# Nanobody loops against a cyanobacterial DUF4332 protein

The target, a DUF4332 domain-containing protein from Cyanobacteriota: MRSLNPIQPMNASKSGSVRPLKPSNWPIAQLPGVSSQDQNLLETCGITTTRELLRRGKTSEQRQAIATELGIHLQYVNKWVAMAELASVPTVGCEYCGLLLHAGIASIAQLADLPIHRLHQQLLRVQVANLQRRDLCPSVDEVTRWIQQARTLVRG

The starting nanobody: QVKLEESGGGSVQAGGSLRLSCAASGHTFSNAIMGWFRQVPGKEREGVARINVRYDITWYADSVRDRFTISQDNAKNTVYLQMNSLKLEDTAIYYCTLSRGTLLGLEDDDDVWGQGTQVTVSS

Computed backbone of the complex, before any changes:
């Protein structure tokens, strides 16, 4: 699935020339590790998109409230909110938010602060150690776009 | 500059508990990865537990998982390491760290380090 065309975000722009960078918004079902049961639970709370999840899980108290309401461990909600924030970087999206979390990146601010080469080397280590699939490691160019977009979103 | 002030170390019998504290002062706390490394004299330092303070995403070394809990008080720029069911092999100098790298228990050249706190577990 890693080589398939990415699913488009709900707020993709089609206008021409220069556009302000906007955070992407995704159906919650596209986040990695959100089971059908988890998706159904979130929907009963009115959470169907990554933007809604971010709004509803902004503070630690809010994330605890979601976890309590759904009867699940807080760590799942924290990870989902972190992935939703990472996925809001358009070139990261739902395709790469899980990889970044697995590599120890949990926020846009953290992503924006990393040197491009350091992040690429960390991703290579994760892909080699866990998957033995060096060909699936994102390129330096892709990591560059992630970090540049993260830096822009942190300012805006 | 960021400074880290550690407290809570000491001696305890095996099976006991200790709580380490680390208060950060100086620059921005809200985007930090904070956590603990430990070192047995004559051995390499190893990561123990880390937390991303924005979302409370945690990482634990396998040797301490389910026994140690890292947590934070964002209002005080302080992280805590609750160490339960302590074992003889947990004896080490524990160093608080602040990092702008990753959650994984790997050192980064830019990390800020506390002075170290001795934890001694006796039988």
């Amino acid at each position: 699935m890693r080589s398939l065309n990415p699913i488009q975000p709900m707020n993709a722009s089609k206008s021409g020339s220069v556009r302000p960078l906007k955070p992407s918004n995704w159906p919650i079902a596209q986040l990695p590790g959100v089971s059908s049961q988890d998706q159904n639970l979130l929907e009963t709370c009115g959470i169907t998109t990554t933007r809604e999840l971010l709004r509803r899980g902004k503070t630690s108290e809010q994330r605890q409230a979601i976890a309590t309401e759904l009867g699940i461990h807080l760590q799942y909600v924290n990870k989902w909110v972190a992935m939703a924030e990472l996925a809001s970087v358009p070139t990261v999206g739902c395709e790469y938010c899980g990889l970044l979390l697995h590599a120890g990146i949990a926020s846009i601010a953290q992503l924006a602060d990393l040197p491009i080469h350091r992040l690429h080397q960390q991703l290579l280590r994760v892909q080699v150690a866990n998957l033995q699939r060096r060909d699936l490691c994102p390129s330096v160019d892709e990591v560059t776009r992630w970090i540049q977009q993260a830096r822009t979103l942190v300012r805006g | 500059q960021v400074k880290l002030e550690e407290s809570g170390g000491g001696s305890v019998q095996a099976g006991g508990s200790l709580r380490l504290s680390c208060a950060a002062s100086g620059h921005t706390f809200s985007n930090a990865i904070m956590g603990w490394f430990r070192q047995v004299p004559g051995k390499e330092r190893e990561g123990v537990a880390r937390i991303n303070v924005r979302y409370d995403i945690t990482w634990y070394a396998d040797s301490v998982r389910d026994r140690f809990t890292i947590s934070q008080d964002n209002a005080k720029n302080t992280v805590y390491l609750q160490m339960n069911s302590l074992k003889l092999e947990d004896t080490a100098i524990y160093y608080c760290t602040l990092s702008r790298g990753t959650l994984l228990g790997l050192e980064d050249d830019d990390d800020v380090w506390g002075q170290g706190t001795q934890v001694t577990v006796s039988s």

The site combines helices with the loop around target Gly104 and Ala106. At the start, the nanobody's CDR2 loop lies against target Arg63 and the stretch from Gln75 to Glu85, while CDR3 reaches from target Ala103 to Arg125. Numbering runs sequentially along each chain, without an antibody scheme, and every mutation is in the nanobody. All structures and outcomes here are computed, and none has been tested experimentally.

## Across the three loops

What happens with I33V in CDR1 and T102S in CDR3? The pair is predicted to strengthen binding and becomes the current lead. Val33 rests against target Gln110, which Ile33 only grazed, while Ser102 gives up threonine's contact with target Gln122. The pose shifts, bringing binder Ile57 and Trp59 against target Leu101. Smaller side chains may let the loops settle differently, though neither mutation can be credited alone.

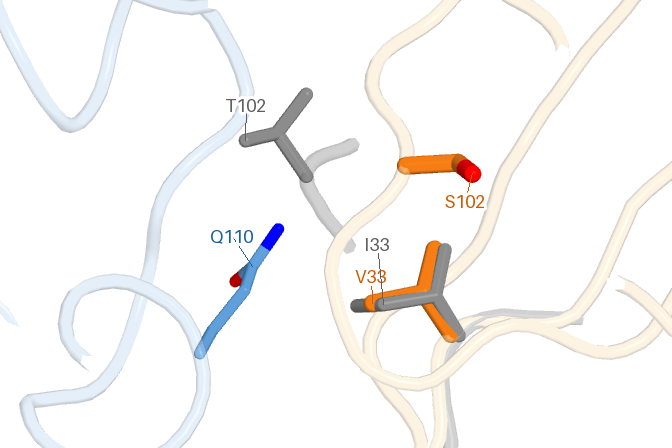
I33V and T102S near target Gln110, with the old binder laid onto the new pose, old side chains gray, new ones orange and target residues blue. The close-ups each come from a single predicted structure, whose polar contacts are dashed; the text follows the consensus of the predictions, so the two can differ.

How do R100K and G101S fare in CDR3? They are predicted to weaken binding greatly. Lys100 keeps arginine's charge and its faint contacts with target Gln110 and Asp113, while Ser101 brushes only target Leu114. Binder Leu103 also leaves target Gly104, but these small changes hardly explain so large a drop.

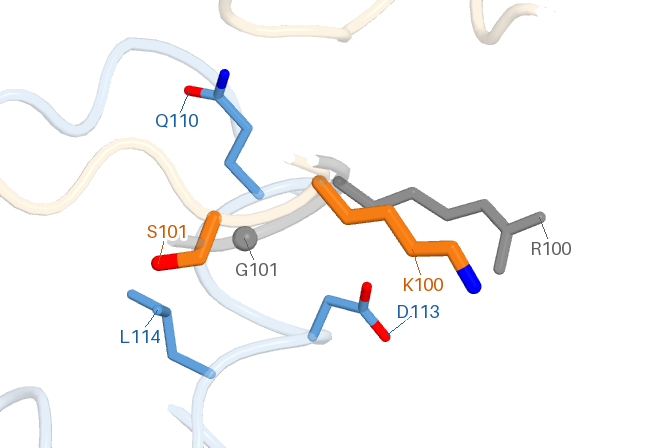
R100K and G101S with target Gln110, Asp113 and Leu114.

What about R54H and W59L in CDR2? This mutant is predicted to weaken binding. Arg54 formed a salt bridge with target Glu85, which a shorter, mostly neutral histidine is poorly suited to replace. Leucine cannot supply Trp59's hydrogen bond to the backbone of target Leu101. The nanobody adopts a different pose, with Leu59 against target His102 and Leu131.

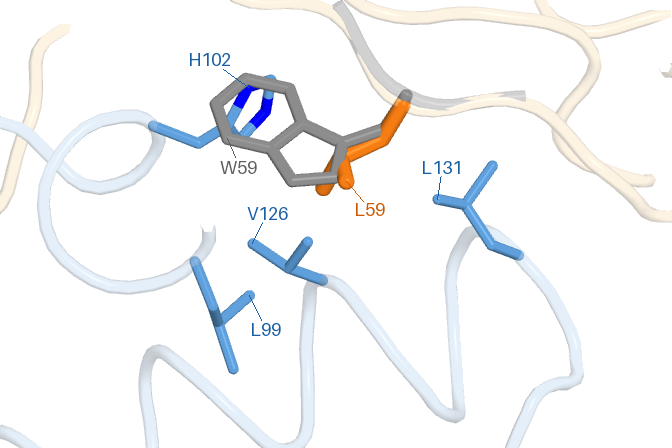
W59L with target Leu99, His102, Val126 and Leu131, the old binder laid onto the new pose.

And G101S paired with L104F? Predicted binding is about unchanged, so the current lead stays. Ser101 nestles against target Asp113 and Leu114, and Phe104, like the leucine before it, only skims the target. Since serine is tolerated here, R100K looks the likelier cause of the earlier drop.

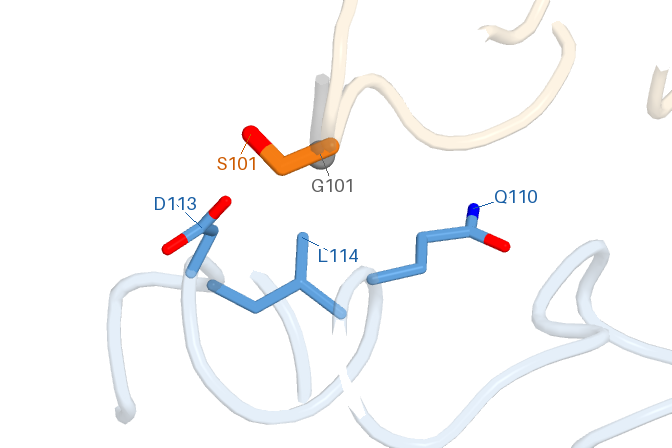
G101S with target Gln110, Asp113 and Leu114.

What follows from I57L in CDR2 and L103Y in CDR3? Together they are predicted to weaken binding sharply, leaving no reliable pose. Ile57 lay against target Lys79 and Leu101, and Leu103 sat in a largely nonpolar patch of target Gly104, Ile105, Leu114, Leu119 and Gln122. Tyrosine may be too bulky there, or leucine's different branching may not suit position 57.

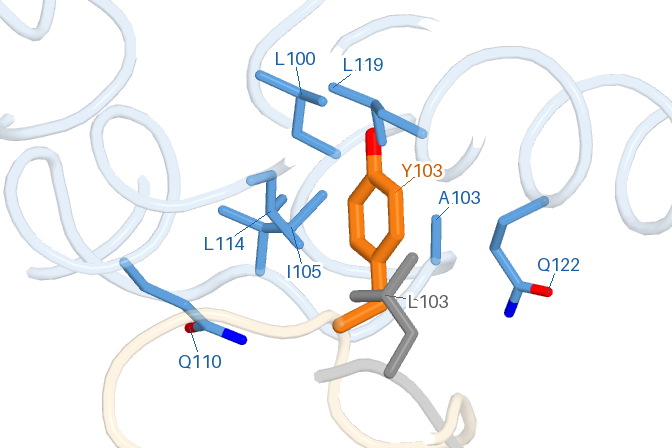
L103Y laid onto the earlier pose, with target residues including Ile105, Leu114, Leu119 and Gln122.

## Around binder positions 56 and 100

What does D56V do by itself? It is predicted to weaken binding severely, and no dependable pose emerges. Asp56 only grazed target Asn78, so lost contacts say little. A nonpolar, β-branched residue may suit this exposed part of CDR2 poorly or disturb the loop's shape.

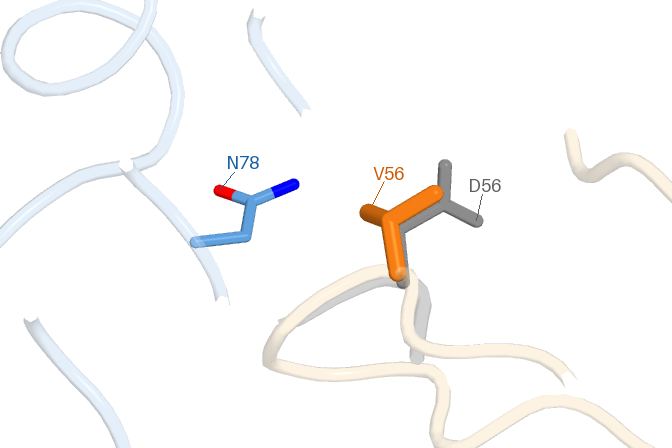
D56V beside target Asn78.

How does D56E compare with the current lead? It is predicted to weaken binding. Glutamate keeps the charge and reaches further, but makes only glancing contact with target Ser60, Leu74 and Asn78. Meanwhile binder Trp59 loses its hydrogen bond to target Leu101, and binder Leu103 leaves target Leu114.

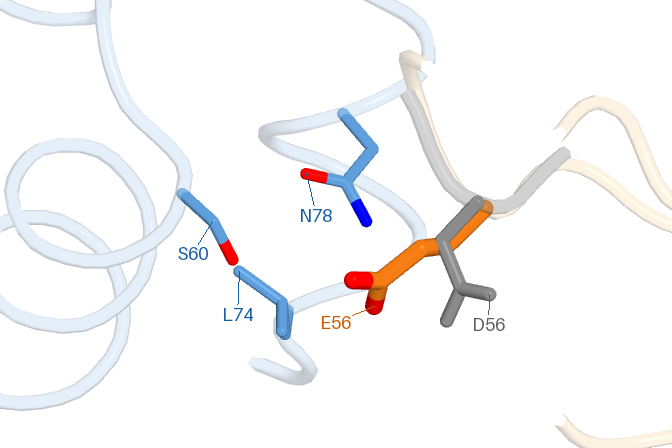
D56E with target Ser60, Leu74 and Asn78.

What is the effect of R100W? The model predicts much weaker binding. Arg100 lightly touched target Gln110 and Asp113, and tryptophan brushes only the latter. Binder Leu103 slips from target Ile105 and Leu114, and the Trp59 hydrogen bond goes. As lysine also fared badly, arginine's particular shape may help position CDR3 in a way its few contacts do not reveal.

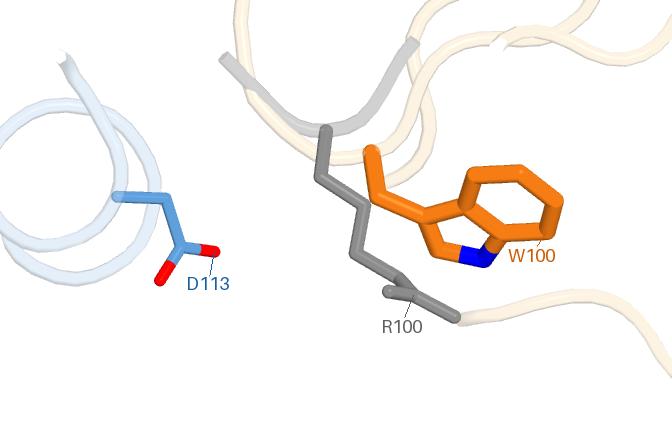
R100W beside target Asp113.

Where do N52A and I57T leave CDR2? Predicted binding stays about level, and neither is kept. Both smaller residues loosen their contacts, Ala52 with target Ala106 and Thr57 with target Lys79 and Leu101. Binder Asp56 gains a salt bridge with target Arg63, which may offset this and the loss of two backbone hydrogen bonds.

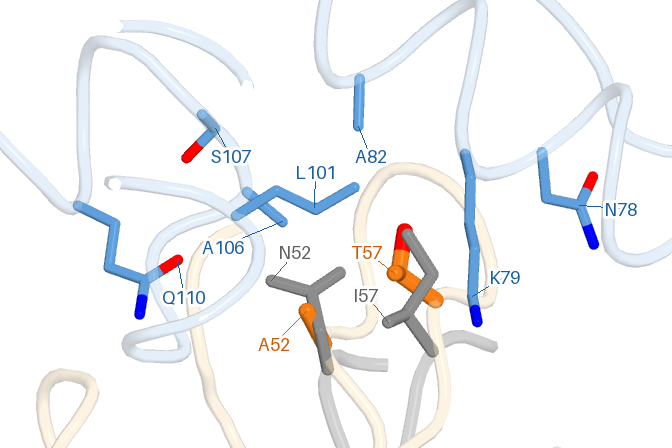
N52A and I57T with target residues including Lys79, Leu101 and Ala106.

## Binder Tyr55 and the CDR3 leucines

What do L103K and L106N bring to CDR3? They are predicted to weaken binding drastically, with no trustworthy pose. Leu103 occupied the nonpolar patch, and Leu106 leaned on target Arg118. Burying a lysine's charge would be costly, and asparagine offers less greasy surface, so either could be responsible.

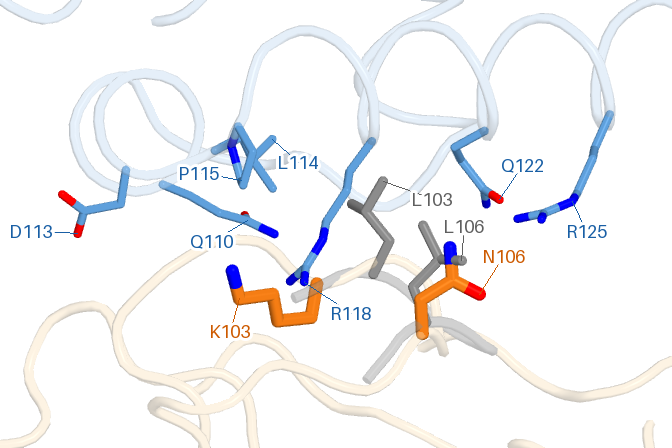
L103K and L106N laid onto the earlier pose, with target residues including Leu114, Arg118 and Gln122.

How does the combination of Y55Q and L106V turn out? Binding is predicted to be far weaker, and the model cannot place the nanobody with confidence. Tyr55 lay among target Arg63, Val81, Ala82 and Ala106, hydrogen bonding to target Glu85 and making a backbone hydrogen bond with target Asn78. Glutamine can form hydrogen bonds but lacks the broad ring. Valine also shortens the side chain that met target Arg118.

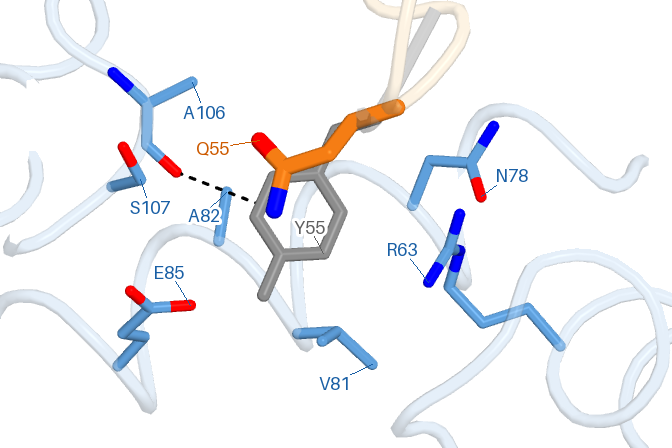
Y55Q with target residues including Arg63, Val81, Ala82 and Glu85.

What about Y55H alongside I57L? This pair is predicted to weaken binding heavily, without a credible pose. Histidine keeps a ring, but probably cannot both fill tyrosine's space and reach target Glu85. I57L, beside target Lys79 and Leu101, has appeared in a similar collapse, so the cause is uncertain.

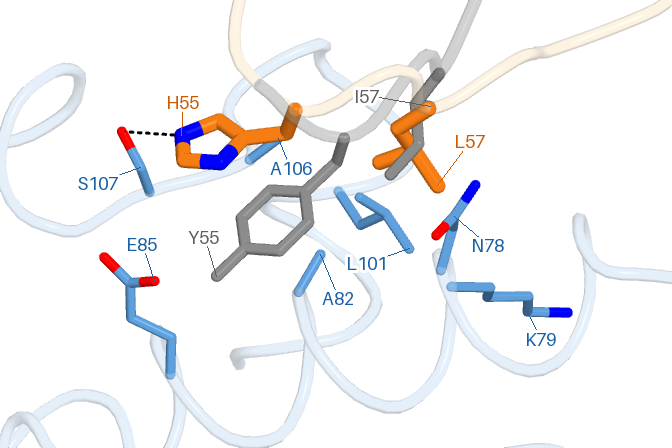
Y55H and I57L with target residues including Lys79, Glu85 and Leu101.

And Y55H with R100N? The mutant is predicted to weaken binding by a wide margin, and its pose is unresolved. It removes both the tyrosine beside target Glu85 and the positive charge near target Asp113. Every Tyr55 replacement has fared badly, though always with a second mutation that could contribute.

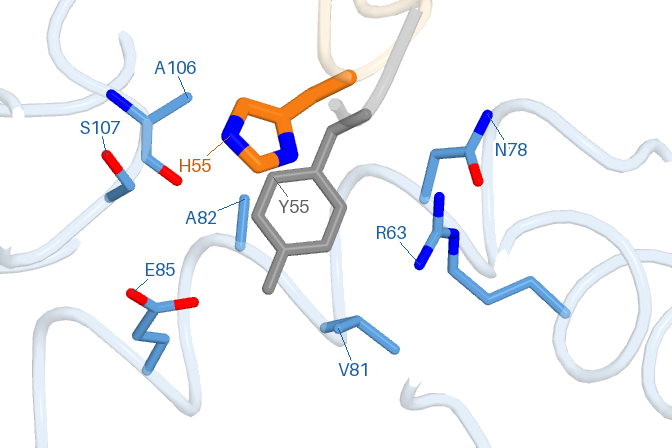
Y55H with target residues including Arg63, Val81, Ala82 and Glu85.

What comes of L104K and D108E in CDR3? They are predicted to weaken binding steeply, with no settled pose. Leu104 only skimmed target Gln122, and Asp108 target Arg118, so the old contacts do not account for it. A new positive charge may be unwelcome near this arginine-rich helix.

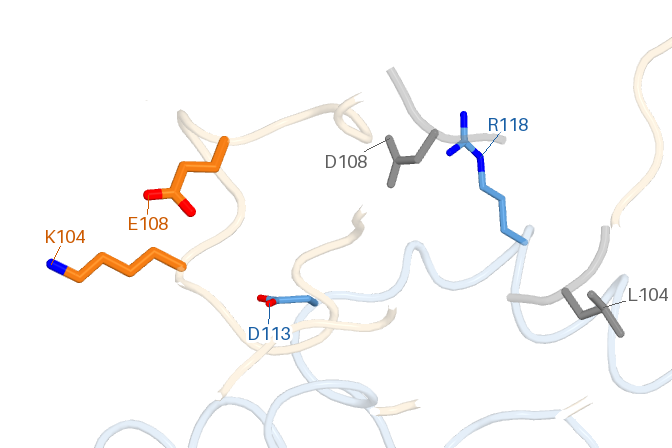
L104K and D108E laid onto the earlier pose, with target Asp113 and Arg118.

How do N31S in CDR1 and L103P in CDR3 perform? The two are predicted to weaken binding. Ser31 holds target Ala109 more loosely than asparagine did. Pro103 still meets target Gly104 and Gln122 but no longer rests on Ile105, Leu114 or Leu119, suggesting that it underfills the patch.

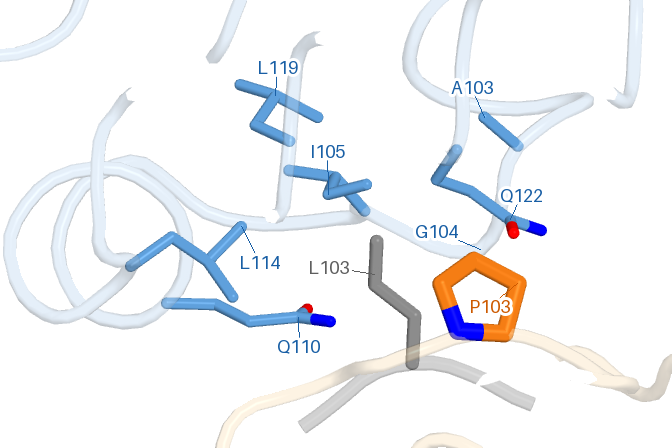
L103P with target residues including Gly104, Ile105, Leu114, Leu119 and Gln122.

## The flanks of CDR2 and CDR3

What happens when D56E is joined by D108Y? The pair is predicted to strengthen binding and becomes the current lead. Where Asp108 grazed target Arg118, Tyr108 lies against it and target Gln122, hydrogen bonding to the latter. The pose shifts, and binder Ile57 and Trp59 give up contacts with target Leu101. Glu56 now forms a salt bridge with target Arg63, a hydrogen bond with Ser60 and a backbone hydrogen bond with Gln75. Because D56E alone was unfavorable, the tyrosine appears to make the difference, perhaps by favoring a pose in which glutamate finds partners.

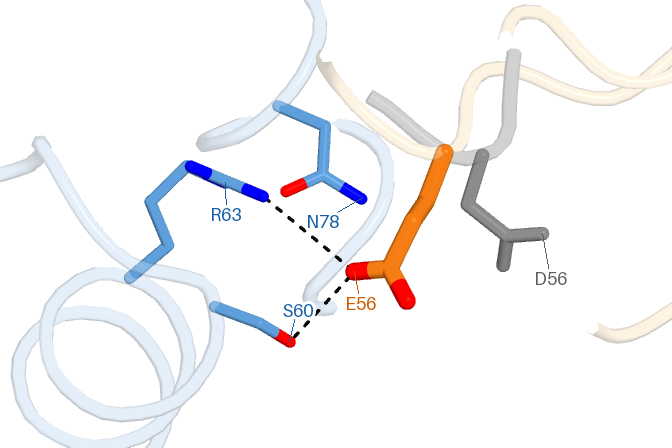
D56E with target Ser60, Arg63 and Asn78.

What does N52I do in CDR2? It is predicted to strengthen binding, and this mutant takes over as the current lead. Asn52 touched target Ala106 and hydrogen bonded to target Gln110. Isoleucine gives up that bond but covers both target Gly104 and Ala106, and binder Thr58 gains a backbone hydrogen bond with target Gln75. A sizeable nonpolar side chain seems to suit these small residues, which alanine scarcely reached.

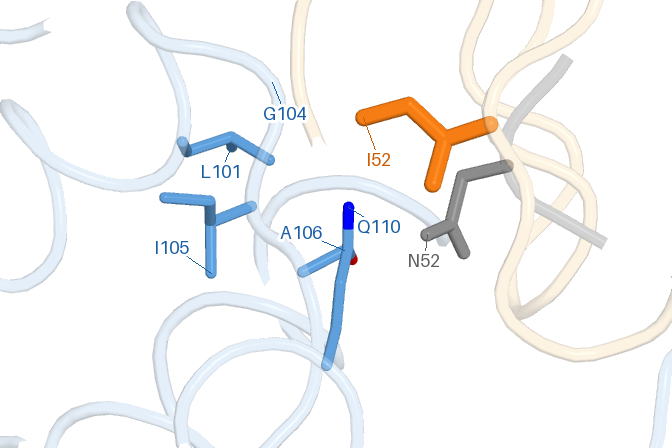
N52I with target Leu101, Gly104, Ile105, Ala106 and Gln110.

How do E56P and Y108R fare? They are predicted to weaken binding profoundly, and no convincing pose remains. Proline cannot make Glu56's side-chain bonds to target Ser60 and Arg63, and it constrains the backbone. Arg108 would put a positive charge where tyrosine lay against target Arg118, Gln122 and Arg125. Either could undo the interface.

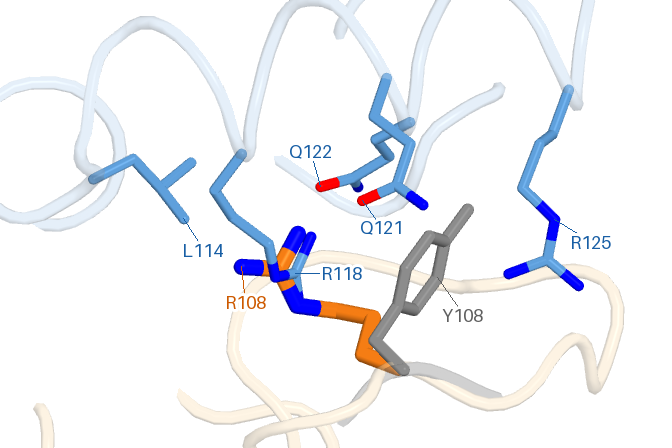
Y108R laid onto the earlier pose, with target residues including Arg118, Gln122 and Arg125.

## The whole interface

The best design carries I33V, N52I, D56E, T102S and D108Y. Its modelled interface is confident, and it is predicted to bind far more strongly than the starting nanobody.

Its sequence: QVKLEESGGGSVQAGGSLRLSCAASGHTFSNAVMGWFRQVPGKEREGVARIIVRYEITWYADSVRDRFTISQDNAKNTVYLQMNSLKLEDTAIYYCTLSRGSLLGLEYDDDVWGQGTQVTVSS

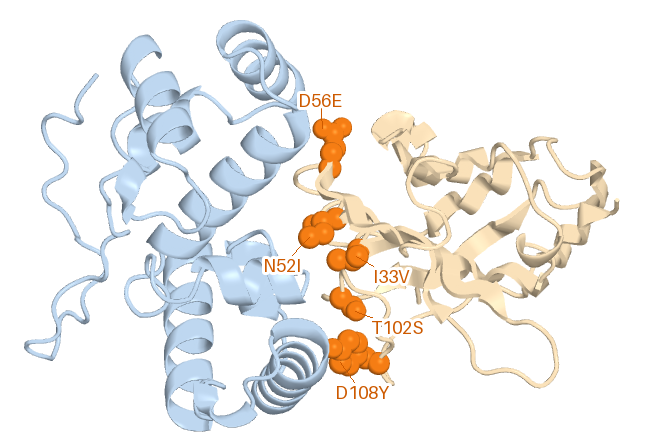
The final complex, with the target pale blue, the binder pale orange and side chains that differ from the start as orange spheres.

In CDR2, the predictions favor a large nonpolar residue at 52 over target Gly104 and Ala106, with Arg54 and Tyr55 both engaging target Glu85. Ile57 rests on target Asn78 and Lys79. An acidic residue suits position 56 near target Arg63, with glutamate paying off only alongside Tyr108.

In CDR3, they favor keeping Arg100 and setting Leu106, Tyr108 and Asp110 against the target's arginine-bearing helix, where the first two offer packing surface and the aspartate pairs with target Arg118. Leu103 is not among the final design's main contacts, yet every mutant replacing it was predicted to bind more weakly.

The clearest changes to avoid are valine at 56 and tryptophan at 100. With less certainty, since they came in pairs, the predictions also disfavor smaller side chains at 55, leucine at 57 and added positive charge at 103, 104 or 108.